# Side-chain preferences of a minibinder against a DUF1987 protein

A serine at the start of a helix, offering both its hydroxyl and its backbone for hydrogen bonding, is the landmark of this site on the DUF1987 domain-containing protein from Bacteroidales. Nearby lie a lysine, a pair of tyrosines and an acidic patch.

Target sequence: MKPLHIKARKDSPEISFDPNSGSFYLIGVSHPENVTTFYEPVLKWFLDFKDEIEKNGLGSQDKEITLRFFFKYINSASYKYMVTLFQLLQELFEIGVKIKIVWNYEPGDEDMAESGFELVEYSGLKAPFVCEESEELI

Starting minibinder, 74 residues: NEKKIEEKKKYLGVDLETVNIRLSLMRKLAGEAGNAGKMQETVDEAEENPGFVSFDWLDEKISEFRKVLRKLKQ

Structure prediction before any mutation:
């Protein structure tokens, strides 16, 4: 799989999906001017990964992927793409991908913590999920 | 055609799921603010017709409710 790297901007998060380094995260603020244009390649990366697994099997994919989310702020349009992404992560889990999801929130941001648990509930995610308080954003 | 209809149906469901989650947040914020003003009525009306609730409206109302809470907490 070709890595996906997107630099953080004022209104959009940093994204790294890199199987070579094992670095998988979305970090920052999300209210991009064009939410669809920003998130389509993010969803496509995991759709392509699913297609590769379905075509070629798991192969040597025996290592757990830990995907980390750390949003300082997220608008409703971006959150919709998180619901879709969590549904896709569940599909990967169902075909045997070893995946763990870590949802981080800042100290005192209980609403963000709850947003993570609600993503699990409404997406039907059964993959391992952990909600963690963290002071580190970078 | 049937593929496009099926995709639209899935996409619409994700929109409604998102709306319902964000309305649940609004209800929690309203309760924390003691249902100040018309907060409860605002949430009640939106929950009755979630298919007509826009994301921009949700973001606006969530921001408004949080501002009220911030003033109540100092």

Every structure and every judgement of binding here comes from computation, not experiment.

Initially, binder Arg22, Phe55 and Asp59 converge on that serine, target Ser76. Binder helix 2 runs past target Lys80, Tyr79 and Tyr122 towards the acidic Asp111, Glu114 and Glu118. All changes are to the binder. Each mutant is built from and compared with the best design so far, called the incumbent, and its changes persist only if it takes over that role.

## The serine and the helix 2 face

The first mutant combines Phe55→Val and Asp59→Thr, and its predicted affinity is far lower. On helix 4, Phe55 lies against target Ser76, Ala77 and Lys80, while Asp59 hydrogen-bonds to the side chain and backbone of Ser76. The mutant has no reliable bound model, but its β-branched residues probably replace neither the broad ring nor the carboxylate.

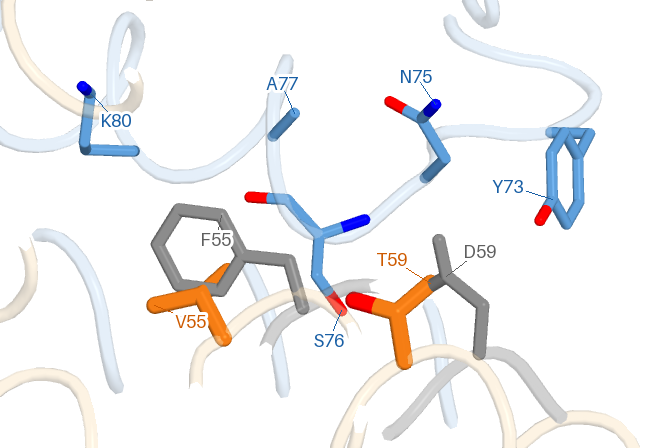
Asp59→Thr and Phe55→Val are overlaid on the earlier pose near target Asn75, Ser76 and Lys80, with old side chains gray, new ones orange and target residues blue. Throughout, dashed lines are the polar contacts of just the one model drawn; some don't hold up in repeat predictions, and the text doesn't count them.

Asp15→Pro with Phe55→Met is predicted to weaken binding greatly. Both original residues touch target Lys80, Asp15 through a salt bridge from helix 2. No convincing complex emerges, perhaps because proline removes the charge, or because flexible methionine substitutes poorly for a flat ring.

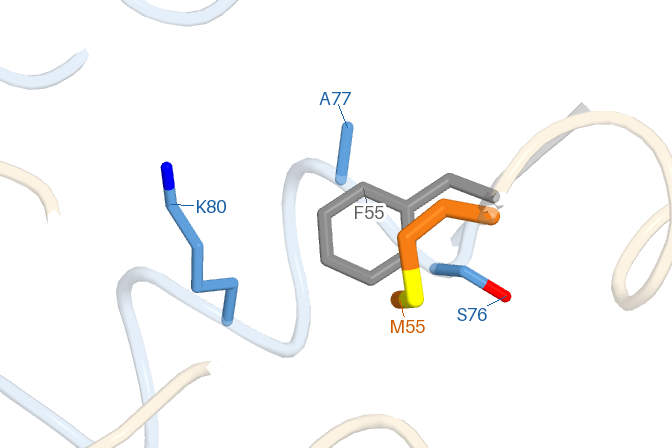
Phe55→Met is overlaid on the earlier pose beside target Ser76, Ala77 and Lys80.

Predicted affinity decreases sharply with Ile21→Asp and Arg22→Gly. In helix 2, Ile21 rests on target Tyr79, Glu118 and Tyr122, and Arg22 hydrogen-bonds to target Ser76 and the Ile74 backbone. The mutant cannot be placed with confidence. Aspartate would bring charge into a largely nonpolar contact beside a glutamate, while glycine removes the bonding side chain and may loosen the helix.

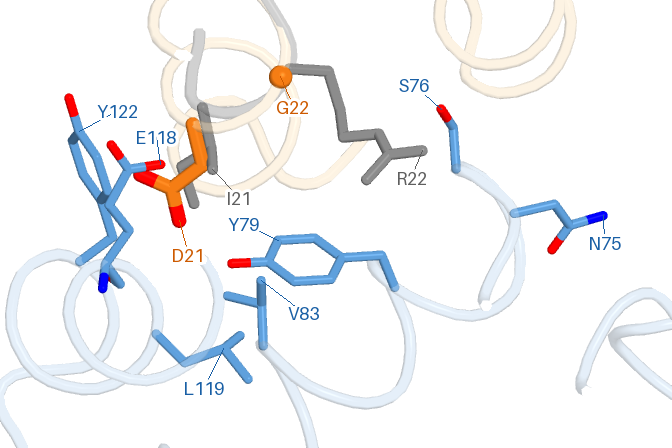
Ile21→Asp and Arg22→Gly are overlaid on the earlier pose near target Ser76, Tyr79, Glu118 and Tyr122.

Further along helix 2, Lys28→Met with Leu29→Gln is predicted to be very harmful. Lys28 forms salt bridges with target Glu114 and Glu118, whereas Leu29 only grazes target Asp111. Lost charge pairing is a plausible cause, although the mutant's binding mode is unresolved and neither change is tested alone.

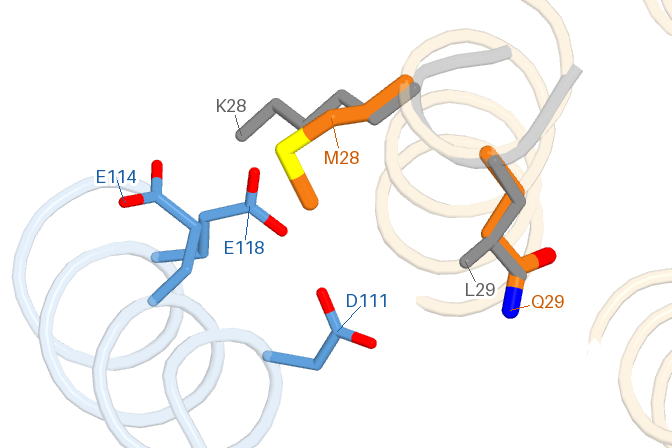
Lys28→Met and Leu29→Gln are overlaid on the earlier pose facing target Asp111, Glu114 and Glu118.

## Helix 1 and the adjoining loop

With Val14→Thr and Asn20→Lys, predicted affinity increases. In the binder's loop, valine touches target Lys80 and Val83, while the more polar threonine keeps only Lys80. Position 20 has no lasting contact in either form. Elsewhere, binder Lys4 gains a salt bridge to target Asp51 and binder Tyr11 meets target Thr84, although binder Glu7 approaches the like-charged Asp51. The benefit may therefore come indirectly, through helix 1. This mutant becomes the incumbent.

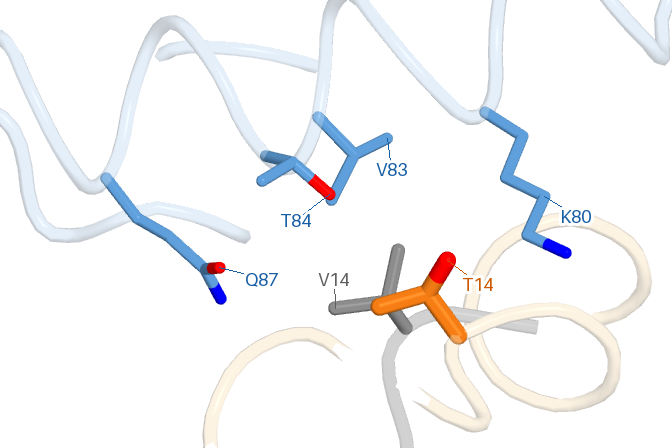
Val14→Thr is shown with target Lys80, Val83, Thr84 and Gln87.

Lys4→Tyr together with Glu32→Leu is predicted to strengthen binding. Position 4 trades salt bridges with target Asp48 and Asp51 for packing against Leu47 and a hydrogen bond to Asp48, while binder Lys3 takes over Asp51. Tyrosine's ring and hydroxyl seem suited to this mixed surface. Glu32 has no steady partner and leucine merely brushes target Glu110, but removing an acid near the acidic patch may also help. Both changes are carried forward.

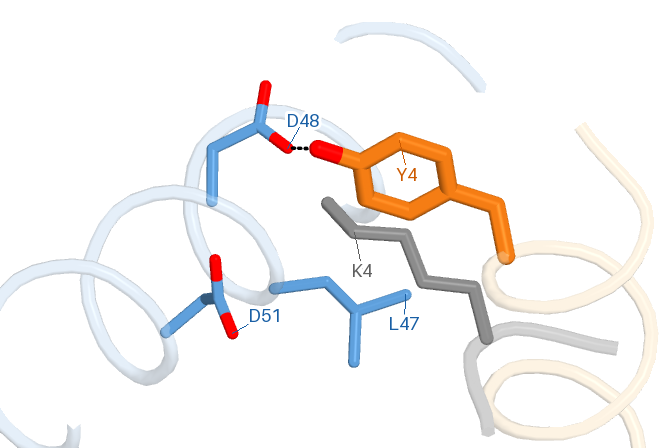
Lys4→Tyr is shown with target Leu47, Asp48 and Asp51.

The pair Tyr11→Phe and Arg22→Lys gives much lower predicted affinity. In the incumbent, Tyr11 lies against target Leu47, Leu88 and Glu91 and hydrogen-bonds to Lys50 and Glu91. Phenylalanine, lacking the hydroxyl, touches only target Thr84. Lys22 stays beside target Ser76 and Tyr79 but loses arginine's hydrogen bonds. Either loss of polar anchoring could account for the result.

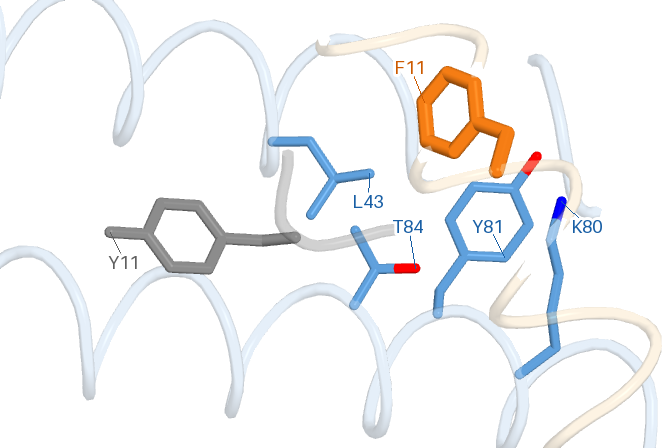
Tyr11→Phe is shown near target Lys80, Tyr81 and Thr84, with the old binder overlaid on the new pose.

## The central contacts of helices 2 and 4

Leu25→Ala with Arg70→Lys leaves predicted affinity about the same. Alanine gives up most of leucine's contact with target Glu114, while binder Leu29 and Leu32 settle against target Glu110, possibly compensating. Position 70, on helix 4, has no steady partner either way. The incumbent is retained.

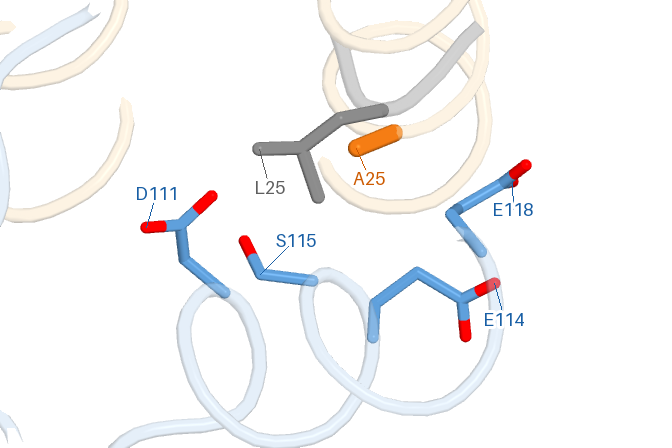
Leu25→Ala is shown with target Asp111, Glu114, Ser115 and Glu118.

Asp59→Glu and Arg70→Ser are together predicted to weaken binding severely. The longer glutamate keeps aspartate's contacts with target Asn75 and Ser76 and adds a hydrogen bond to target Tyr73, while position 70 remains unengaged. These contacts do not explain the decline.

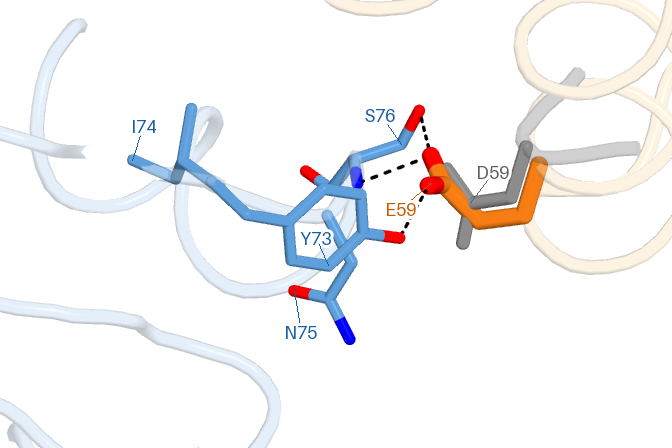
Asp59→Glu is shown with target Tyr73, Ile74, Asn75 and Ser76.

For Leu12→Asn with Arg22→Thr, predicted affinity is far lower. Leu12, in the binder's loop, leans on target Thr84, and asparagine would make that contact polar. Threonine is probably too short to reach target Ile74 and Ser76 as arginine does. The modelled complex is too uncertain to confirm either idea.

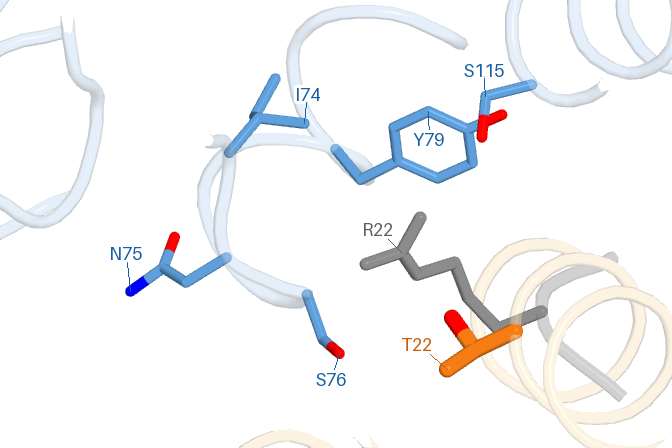
Arg22→Thr is shown with target Ile74, Ser76 and Tyr79.

A large decrease in predicted affinity follows Ile21→Leu and Leu58→Thr. Ile21 fits among target Tyr79, Val83 and Tyr122, whereas Leu58 on helix 4 scarcely reaches target Ser76. No dependable arrangement is found. The tyrosine patch may select for isoleucine's shape, or threonine may disturb the binder's own packing.

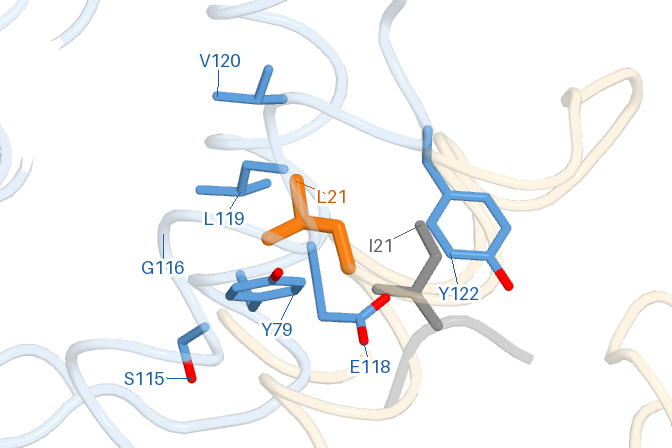
Ile21→Leu is overlaid on the earlier pose near target Tyr79, Glu118 and Tyr122.

Tyr11→Ala combined with Asp59→Trp is predicted to be highly harmful. Alanine cannot span tyrosine's contacts with target Leu47, Leu88 and Glu91, and tryptophan puts a bulky ring where a small carboxylate bonds to target Ser76. Both may contribute, though the mutant's position on the target is undetermined.

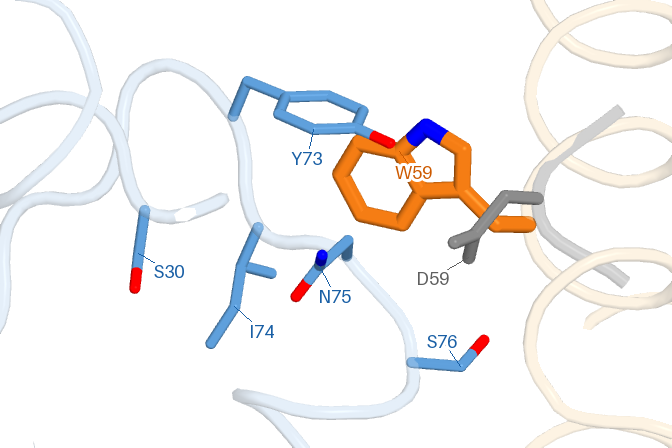
Asp59→Trp is overlaid on the earlier pose beside target Tyr73, Asn75 and Ser76.

Introducing Glu17→Trp and Ile21→Phe lowers predicted affinity greatly. Glu17 only skims target Tyr122, which binder Ile21 also contacts. Large rings one helical turn apart could crowd this patch, but there is no trustworthy bound structure to check.

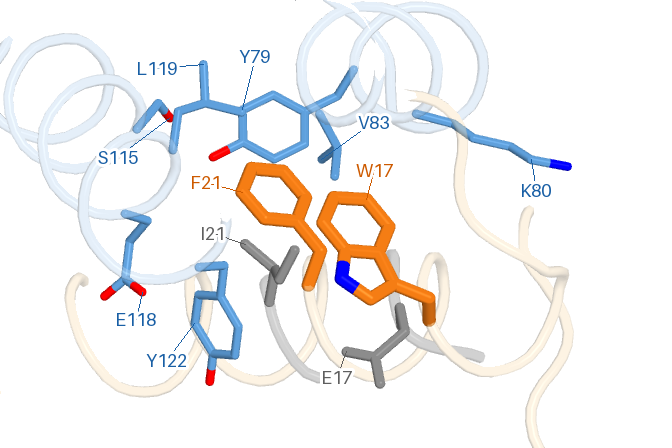
Ile21→Phe and Glu17→Trp are overlaid on the earlier pose near target Tyr79, Val83 and Tyr122.

## The Leu47 surface and the acidic patch of the target

Predicted affinity is higher with Glu7→Gln and Leu29→Val. Both positions keep their partners, target Leu47 and Asp111 respectively. Elsewhere, binder Leu12 and the Gly13 backbone engage target Lys80 and binder Leu25 reaches target Ser115, while the salt bridge from binder Lys10 to target Glu91 is lost. Removing a charge near the target's acids may help, as may the resettled loop, but the contacts single out neither change. This mutant is the new incumbent.

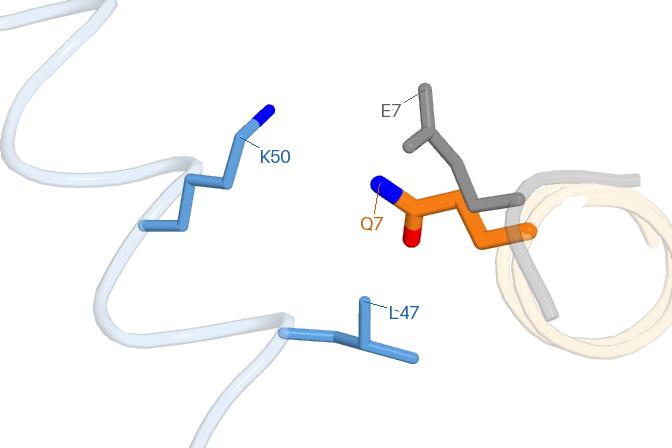
Glu7→Gln is shown with target Leu47 and Lys50.

Leu25→Phe with Lys73→Ile is predicted to weaken binding greatly. Phenylalanine keeps leucine's contacts with target Glu114 and Ser115 and adds Asp111, which binder Val29 relinquishes. On helix 4, isoleucine forfeits lysine's salt bridge to target Glu110, and binder Gly13 also loses its bond to target Lys80. Trading charge for nonpolar bulk probably suits the acidic patch poorly.

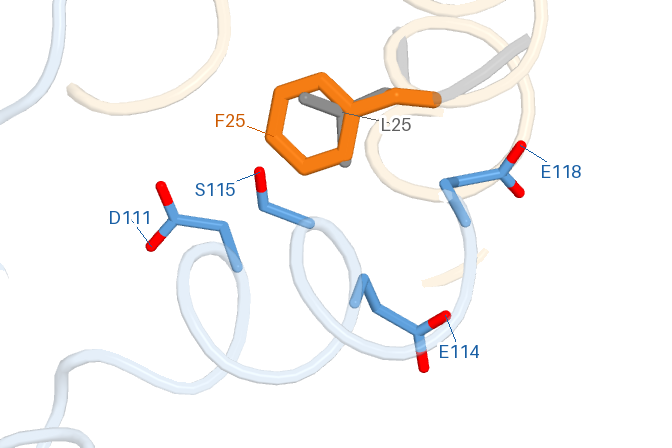
Leu25→Phe is shown with target Asp111, Glu114, Ser115 and Glu118.

With Tyr11→Lys and Leu32→Tyr, predicted affinity decreases. Lysine abandons tyrosine's contacts with target Leu47, Leu88 and Glu91 and sits near the like-charged target Lys80, while binder Lys3 and Tyr4 also lose contacts. Tyr32 hydrogen-bonds to target Glu114, which leucine hardly reaches, but this apparently cannot offset the loosening of helix 1.

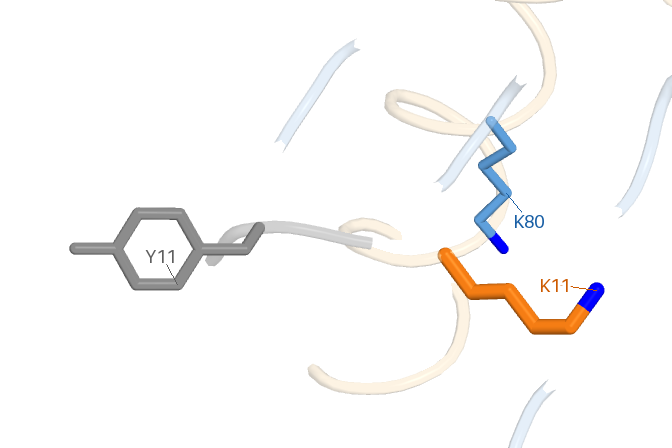
Tyr11→Lys is shown near target Lys80, with the old binder overlaid on the new pose.

Ile21→Thr paired with Leu25→Phe is predicted to be harmful. The smaller threonine holds target Tyr79 and Tyr122 but loses Val83. Phe25 again reaches target Asp111, and the contacts of binder Val29 and Gly13 again disappear. That repetition casts suspicion on phenylalanine, although it is never tested alone.

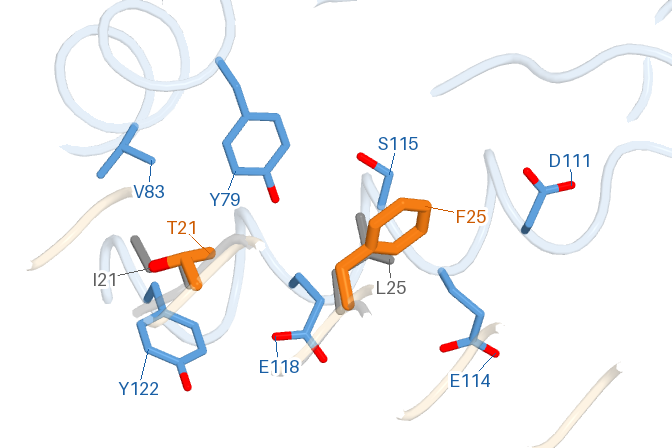
Leu25→Phe and Ile21→Thr are shown with target Tyr79, Val83, Asp111, Glu114 and Tyr122.

## The interface as a whole

The best design carries Lys4→Tyr, Glu7→Gln, Val14→Thr, Asn20→Lys, Leu29→Val and Glu32→Leu. Its predicted affinity is far higher than that of the starting binder, and its interface is modelled with confidence.

Final sequence: NEKYIEQKKKYLGTDLETVKIRLSLMRKVAGLAGNAGKMQETVDEAEENPGFVSFDWLDEKISEFRKVLRKLKQ

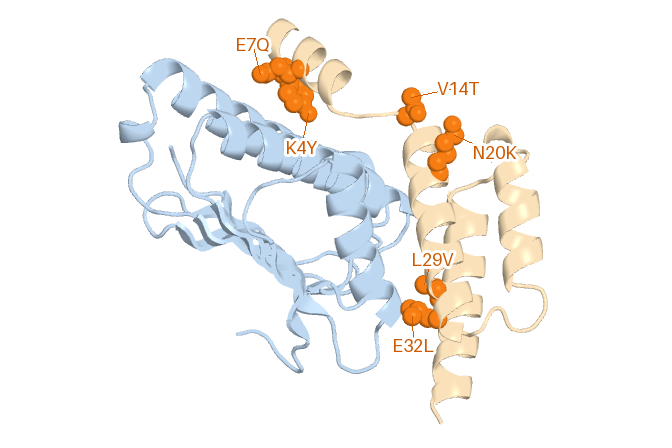
The final complex is shown with the target pale blue, the binder pale orange and the side chains that differ from the start as orange spheres.

Because the changes come in pairs, preferences at single positions remain inferences. The predictions favor preserving the centre of the interface: binder Arg22 and Asp59 to hydrogen-bond with target Ser76, an aromatic Phe55 beside them, and the branched, nonpolar Ile21 against target Tyr79, Val83 and Tyr122. On helix 1, they favor tyrosines at 4 and 11 and a neutral glutamine at 7, all around target Leu47. Complementary charges complete the rim, with binder Lys3 facing target Asp51, binder Asp15 facing target Lys80, and binder Lys28, Arg66 and Lys73 facing the acidic patch.

The predictions disfavor mutants that replace binder residues 11, 21, 22, 55 or 59, even conservatively, that remove the lysines at 28 or 73, or that put phenylalanine at 25, where alanine appears tolerated. The predicted gains all come from adjusting the periphery while leaving those anchors in place.